# Mutating an antibody Fv against ApaG

The target is protein ApaG from Pseudomonadota: MDSFTTKTYSEITHAIRVSATPFFIDEESSHEQSQYLWAYQIRIENLSPHEVQLKRRHWEILDAYGHKQLIDGDGIIGQQPTIKPGDAIEYTSSAPLPTPSGVMQGYYVMVSNTGEELEVTIPAFSLDSPYQARIIN

The starting Fv, with heavy (HC) and light (LC) chains each numbered sequentially: VH: QVQLQQWGAGLLKPSETLSLTCGVYGESISNNDWSWVRQPPGKRLEWIGEISHSGSTNYHPSLKSRVTISLDMSKNQFSLNLTSVTAADTAVYFCARALFELAYAFAPWGQGTLVTVSS VL: DIQMTQSPSFVSASVGDRVTITCRASQGVGGYLAWYQQKPGKAPKLVIYAAKILQSGVPSRFSGSGSGTEFTLTISSLQPEDFATYYCQHSLEPRSFGQGTKLEIK

Computed backbone of the complex, before any changes:
Amino acid sequence: MDSFTTKTYSEITHAIRVSATPFFIDEESSHEQSQYLWAYQIRIENLSPHEVQLKRRHWEILDAYGHKQLIDGDGIIGQQPTIKPGDAIEYTSSAPLPTPSGVMQGYYVMVSNTGEELEVTIPAFSLDSPYQARIIN
Amino acid sequence: QVQLQQWGAGLLKPSETLSLTCGVYGESISNNDWSWVRQPPGKRLEWIGEISHSGSTNYHPSLKSRVTISLDMSKNQFSLNLTSVTAADTAVYFCARALFELAYAFAPWGQGTLVTVSS
Amino acid sequence: DIQMTQSPSFVSASVGDRVTITCRASQGVGGYLAWYQQKPGKAPKLVIYAAKILQSGVPSRFSGSGSGTEFTLTISSLQPEDFATYYCQHSLEPRSFGQGTKLEIK
Repeated sequence: MDSFTTKTYSEITHAIRVSATPFFIDEESSHEQSQYLWAYQIRIENLSPHEVQLKRRHWEILDAYGHKQLIDGDGIIGQQPTIKPGDAIEYTSSAPLPTPSGVMQGYYVMVSNTGEELEVTIPAFSLDSPYQARIIN
Repeated sequence: QVQLQQWGAGLLKPSETLSLTCGVYGESISNNDWSWVRQPPGKRLEWIGEISHSGSTNYHPSLKSRVTISLDMSKNQFSLNLTSVTAADTAVYFCARALFELAYAFAPWGQGTLVTVSS
Repeated sequence: DIQMTQSPSFVSASVGDRVTITCRASQGVGGYLAWYQQKPGKAPKLVIYAAKILQSGVPSRFSGSGSGTEFTLTISSLQPEDFATYYCQHSLEPRSFGQGTKLEIK
């Protein structure tokens, strides 16, 4: 049993729970070439009494060099699912970084069946790997 | 929902400059990387180069001396110039978006523009 | 530059067949590997990214596997709409594509 463990990050906004579980993919990464790949699974659970539709996503990605990348796009890569009260959806995507660590955070824009627009927080989560720097000096 | 549409002259004489434009619709050109790819008749796809949203460029070494890729943020477009064309540059040219979440794979692509360099 | 070699270059197969296409990189490309489907007169369409993740809207009969330098695309039960040319591509600098595998109906 290795000591590197997977962690799930979670936050509730407007009675919508967003959970993020990142996974470092060592076999698809190369420390020698500074190529690090994570997959991450997102679960979105509708705890509200209203049906919601996911319209847009916004991500901020910070690598270990301090470079920030922003993503603002429609839905979940072209999908705009509807989530009924009490239901959930899950999807997986990837995060390629030039550094052995980083952070992702953001939000979804959703619209309820009442017409209300909601900004639903994606919890900040760490992209960790066995290769990331430790403060030793 | 994002669409790429291309335009530019499709028939050139040797030594002329190939000039193509790709319009981005349904999304801002910022926060993405943009590539040009070509496909000579009956042959494999060849990557030409790319430009990041910050304006940084990266060109295939075999074409670097002849290629310029530019952004126009006000028109939400990016372009390809390839100088001193020869018959070897005859190909279908595509623009494409490289997306972080897809490990920088290309989606979507433009419709393609056939460029023929006459002899 | 990293060279990408696909095999076979050509497959003749019937609807319902299982088809496997391989892609070999001259150097490790890891998860910066994608598969595209291209039909005549059309732009390529993304099928698999990050070596094994299925693009949204692509049927589950498609799958990707492999790591490092050797990768496969598998179609578990071939359908009429799957007859096309398939390309692997790596996203390291400079990007390059395999020579393609043409999949034709027998």

All structures and binding changes here are computed predictions, not measurements.

## Round 1: HC E101P

Is predicted binding better or worse with HC E101P? Far worse. HC Glu101 forms a salt bridge with ApaG Arg57 and hydrogen-bonds to Trp59, while its backbone bonds to Ser93 and Ser94. Proline has neither the charge nor a backbone NH, which probably explains why the variant cannot be placed reliably. The starting design remains the incumbent, the best so far.

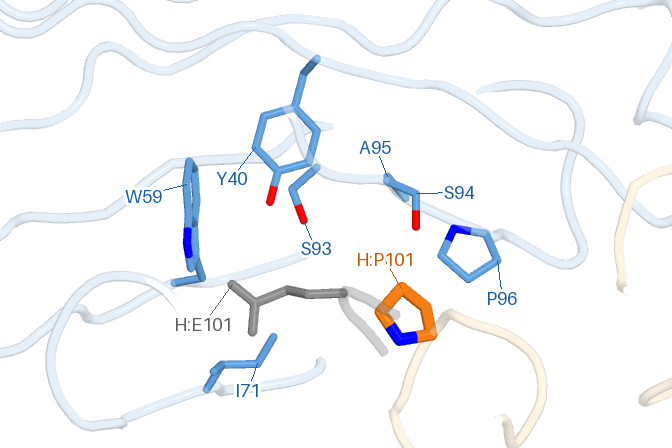
HC E101P is laid onto the earlier pose near ApaG Trp59 and Ser94, with the old side chain gray, the new orange and target residues blue. Here and below, any dashes link polar atoms that lie close in one sampled model; some don't hold up in repeat predictions, and the text doesn't count them.

## Round 2: HC A103P/LC Y49W

Does HC A103P/LC Y49W tighten or loosen the modelled complex? It loosens it greatly, leaving no dependable structure. In the incumbent, HC Ala103 hydrogen-bonds through its backbone to ApaG Ser94, and framework LC Tyr49 skims Thr92 to Ser94. Proline could disrupt that bond and tryptophan could crowd the strand, but their effects cannot be separated. Neither is kept.

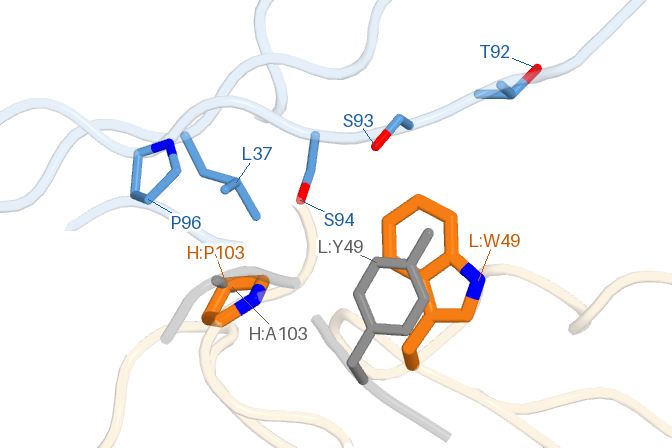
HC A103P/LC Y49W is shown with ApaG Thr92, Ser93 and Ser94.

## Round 3: HC F100E/LC G30N

Where does HC F100E/LC G30N rank against the incumbent in predicted binding? Far below it, with no trustworthy placement. HC Phe100 occupies a largely nonpolar patch of ApaG that includes Ile61, Ile71, Ala95, Pro96, Leu97 and Met104, while LC Gly30 only brushes Glu28. Burying a carboxylate there is the likelier problem, though neither mutation is tested alone. Both are discarded.

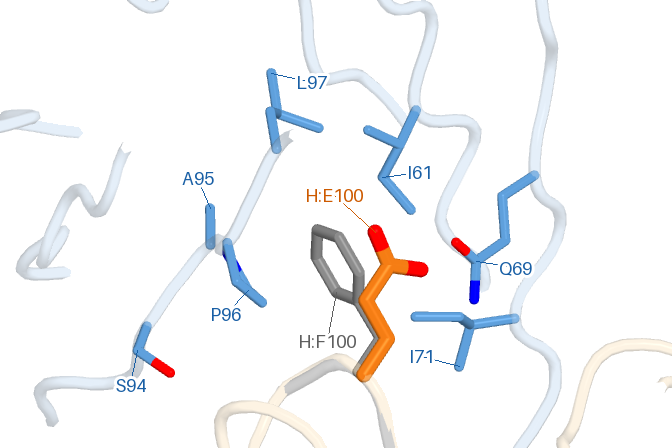
HC F100E is overlaid on the earlier pose beside ApaG Ile61, Ile71 and Pro96.

## Round 4: HC F100M/E101L

Is HC F100M/E101L predicted to bind tighter, looser or the same? Much looser, and its position on ApaG becomes uncertain. Methionine stays hydrophobic but lacks the flat ring of HC Phe100. Leucine cannot reproduce the polar bonds from HC Glu101 to ApaG Arg57 and Trp59. Either loss could be responsible, and the incumbent stands.

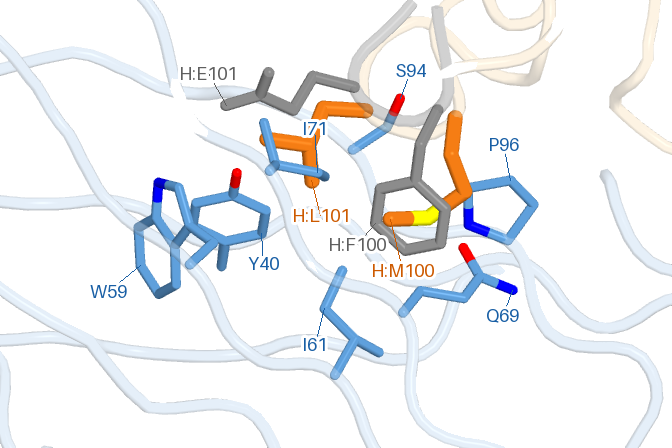
HC F100M/E101L appears with ApaG Trp59, Ile61 and Ile71.

## Round 5: HC N31Y/Y104S

Would leaving out HC N31Y/Y104S mean missing a better binder? No, predicted binding falls sharply, so it is left out. HC Asn31 rests against ApaG Leu70, while HC Tyr104 covers Pro96 and hydrogen-bonds to Gln69. Serine probably reaches neither partner, and tyrosine adds bulk at position 31, but without a reliable model of the complex the cause stays open.

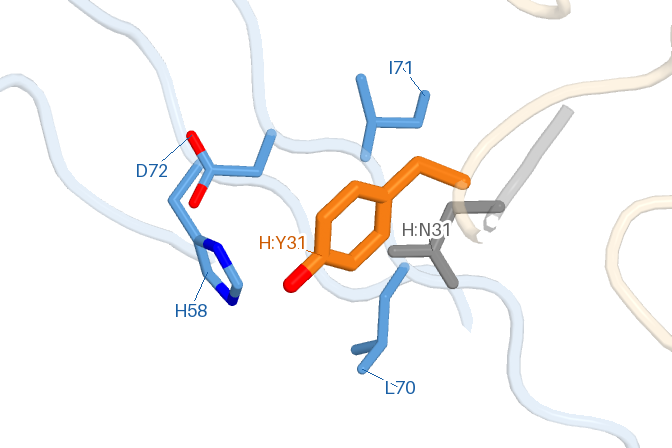
HC N31Y is drawn near ApaG Leu70, Ile71 and Asp72.

## Round 6: LC L92Q/E93P

Is LC L92Q/E93P a predicted upgrade? Yes, and it becomes the incumbent. The contacts do not explain the gain: LC Leu92 only grazes ApaG Gln35, neither new residue touches the target consistently, and HC Asn31 loses contact with Leu70. The pair removes an exposed hydrophobic group and a negative charge, and proline may stiffen the third LC binding loop, but neither mutation can be credited alone.

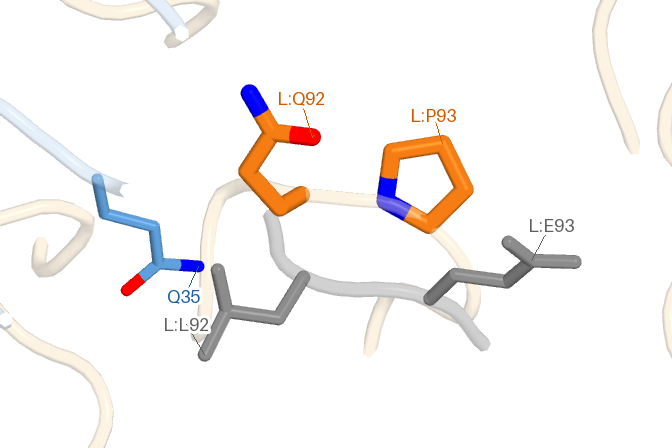
LC L92Q/E93P is shown alongside ApaG Gln35.

## Round 7: HC L99E/LC G30N

Does predicted binding get better or worse with HC L99E/LC G30N? Worse. Both positions start with marginal contacts. The new HC Glu99 forms a salt bridge with ApaG Arg57, and LC Asn30 hydrogen-bonds to Gln33 and Gln35. However, HC Glu101 loses its packing against Ile71, though it gains a bond to Tyr40. A second acid may compete for Arg57, and new polar bonds may not repay the cost of shedding water. The pair is dropped.

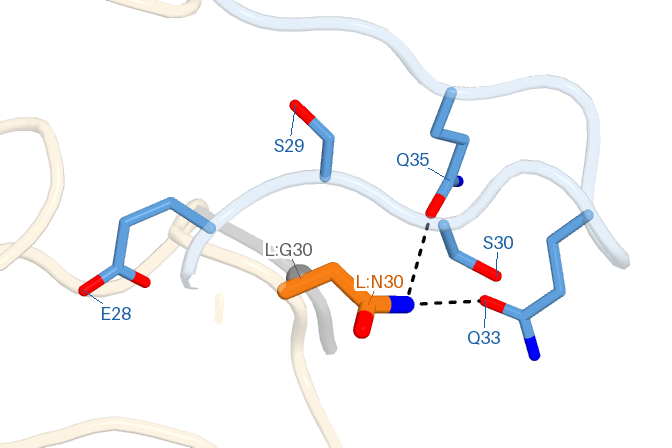
LC G30N appears near ApaG Glu28, Gln33 and Gln35.

## Round 8: LC G31D/S56N

In the model, does LC G31D/S56N tighten or loosen the complex? It loosens it, so the incumbent stays. LC Gly31 shares a backbone hydrogen bond with ApaG Glu28. Aspartate loses that bond and puts a negative charge beside Glu27, while LC Lys52 loses its salt bridge to Glu28. LC Asn56 turns a faint contact with Gln79 into a hydrogen bond, but repulsion at the acidic loop plausibly outweighs it.

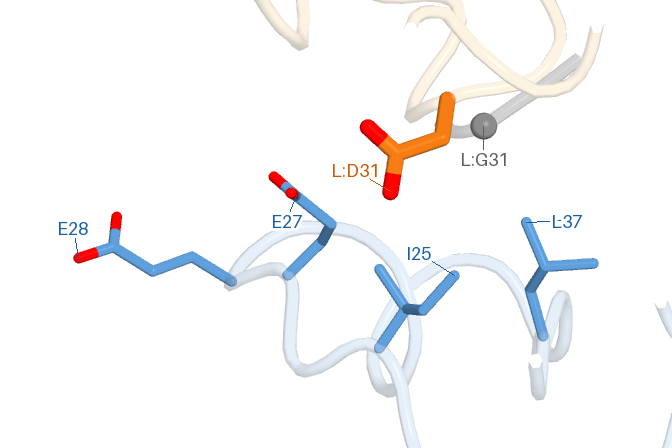
LC G31D is drawn beside ApaG Glu27 and Glu28.

## Round 9: HC F100L

How does HC F100L rank against the incumbent in predicted binding? Below it. Leucine keeps the phenylalanine's contacts with ApaG Ile61, Gln69 and Pro96 but no longer reaches Ile71, Ala95 or Leu97. This single mutation suggests that hydrophobicity is not enough, and that the patch needs the ring's size and shape. HC Phe100 stays.

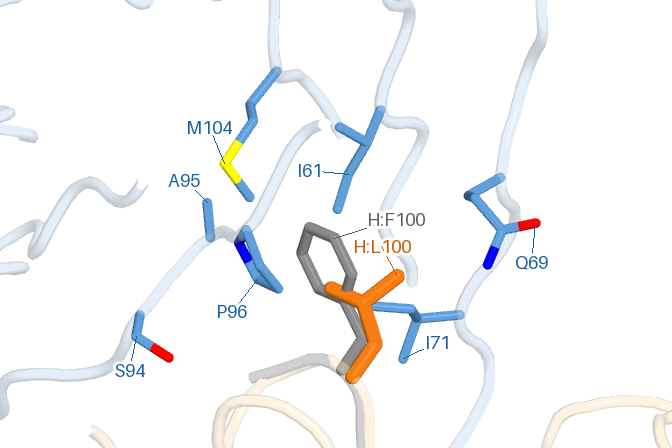
HC F100L is shown among ApaG Ile61, Ile71, Ala95 and Pro96.

## Round 10: LC G28L

What is the predicted verdict on LC G28L: tighter, looser or the same? About the same. Glycine hardly meets ApaG Gln33, whereas leucine lies against it. A nonpolar side chain probably gains little from a polar partner at the interface edge. The incumbent keeps its glycine.

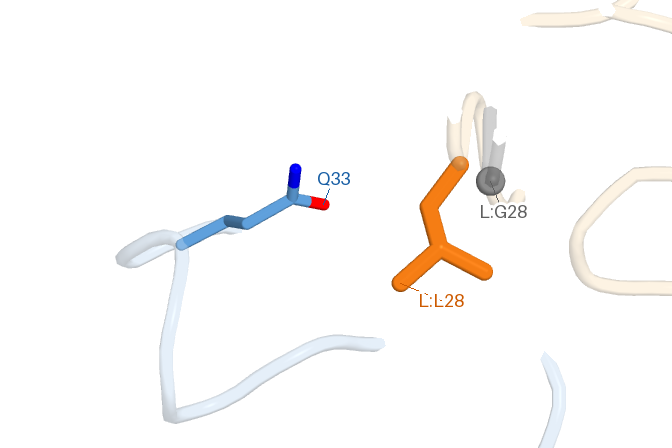
LC G28L appears next to ApaG Gln33.

## Round 11: HC E101L/LC G28I

Would skipping HC E101L/LC G28I mean passing over a better binder? No, it is predicted to bind far worse and is set aside. No credible complex emerges. The HC mutation removes the carboxylate that holds ApaG Arg57 and Trp59, while the LC mutation adds bulk near Gln33. Since LC position 28 tolerates leucine, losing HC Glu101 is the likelier cause, in line with rounds 1 and 4.

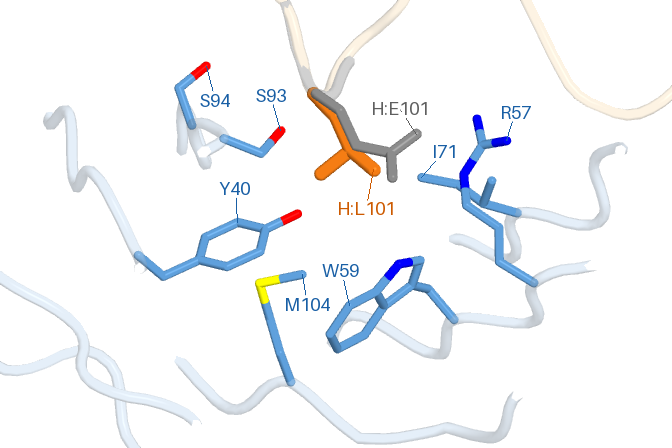
HC E101L is superimposed on the earlier pose near ApaG Arg57, Trp59 and Ser94.

## Round 12: LC Y32F

Is LC Y32F an upgrade in the model? Yes, and it takes over as the incumbent. Phenylalanine keeps the tyrosine's contacts with ApaG Gln35 and Pro96 and adds Leu37, which HC Ala103 now touches too. Removing the hydroxyl probably lets the ring settle against this nonpolar surface. The LC backbone also gains hydrogen bonds to Ser29 and Gln33, while losing one to Glu28, and LC Lys52 gives up its salt bridge to Glu27.

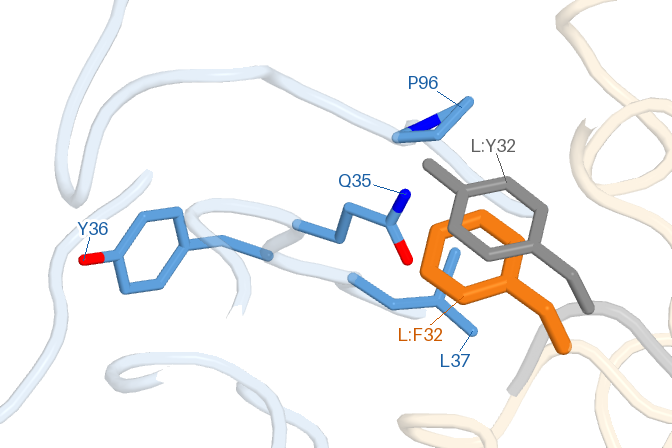
LC Y32F is shown with ApaG Gln35, Leu37 and Pro96.

## Round 13: HC F100L/L102I

Is binding expected to be better or worse with HC F100L/L102I? Far worse, so neither is kept. HC Leu100 again falls short of ApaG Ile71 and Ala95. HC Ile102 abandons the leucine's contact with Ile77 and merely skims Ser94. The drop exceeds that of F100L alone on an earlier incumbent, hinting that isoleucine's branch near the backbone also fits poorly.

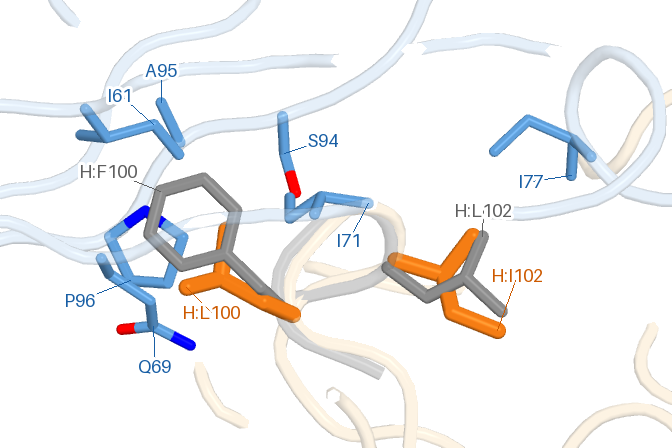
HC F100L/L102I appears with ApaG Ile61, Ile71, Ile77 and Pro96.

## Round 14: HC A103I

Does HC A103I tighten or loosen the predicted complex? It loosens it markedly. Isoleucine keeps the alanine's contact with ApaG Leu37 and presses against Ser94 and Pro96, but its backbone no longer bonds to Ser94. HC Glu101 also loses a hydrogen bond to Ser94, and both it and HC Leu99 leave Ile77. The extra bulk seems to pry the loop off the target strand. Alanine stays.

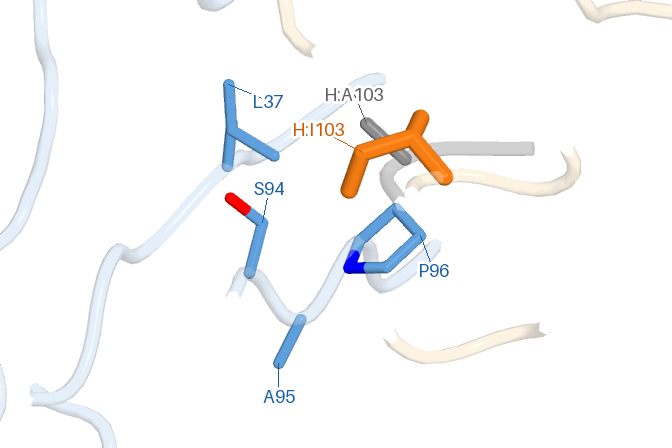
HC A103I is drawn against ApaG Leu37, Ser94 and Pro96.

## Round 15: HC G26R

Where does HC G26R stand against the incumbent in predicted binding? Roughly level. Glycine scarcely reaches ApaG Asp74, while arginine forms a salt bridge with it. An exposed ion pair competes with water and restrains a flexible side chain, which may cancel the benefit. The mutation is not carried forward.

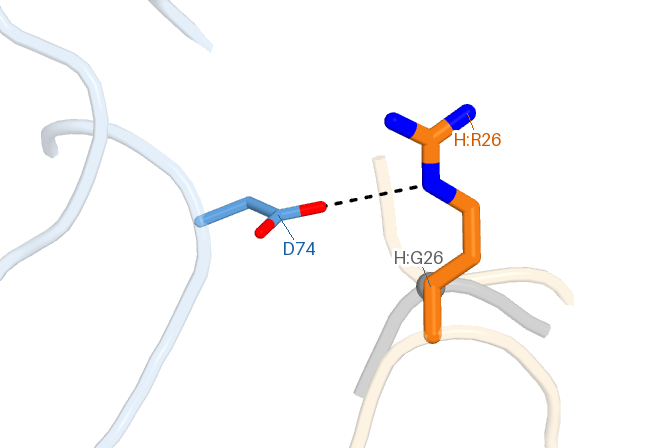
HC G26R is shown beside ApaG Asp74.

## The resulting design

The overall best carries LC Y32F/L92Q/E93P with an unchanged HC. It is predicted to bind far better than the start, and its interface is modelled with confidence.

Its sequence is: VH: QVQLQQWGAGLLKPSETLSLTCGVYGESISNNDWSWVRQPPGKRLEWIGEISHSGSTNYHPSLKSRVTISLDMSKNQFSLNLTSVTAADTAVYFCARALFELAYAFAPWGQGTLVTVSS VL: DIQMTQSPSFVSASVGDRVTITCRASQGVGGFLAWYQQKPGKAPKLVIYAAKILQSGVPSRFSGSGSGTEFTLTISSLQPEDFATYYCQHSQPPRSFGQGTKLEIK

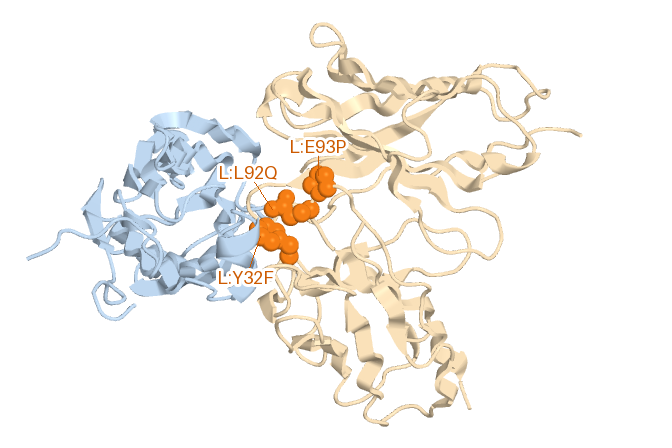
The whole final complex shows ApaG in pale blue, the Fv in pale orange and the mutated side chains as orange spheres.

## What ApaG wants from a binder

The predictions favor an interface built around the third HC binding loop. HC position 100 needs a broad hydrophobic ring against ApaG Ile61, Ile71, Ala95 and Pro96. HC position 101 needs glutamate for Arg57 and Trp59, with its backbone paired to Ser94. Leucine appears to suit HC position 102 beside Ile77, and HC position 103 does best with a small alanine. HC Tyr104 covers Pro96, though its contribution is never isolated.

On the LC, the model prefers phenylalanine at position 32, against ApaG Leu37 and Pro96. It also favors Gln92 and Pro93 as a pair, with the glutamine meeting ApaG Gln35 in the final structure.

The predictions argue against proline or added bulk where the HC loop follows ApaG Ser94, and against shrinking or charging HC Phe100. Less certainly, they discourage new acids near ApaG Glu27 and Glu28 or beside HC Glu101. Extra contacts at the rim, to ApaG Gln33 or Asp74, bring no clear predicted gain, so the close fit at the center comes first.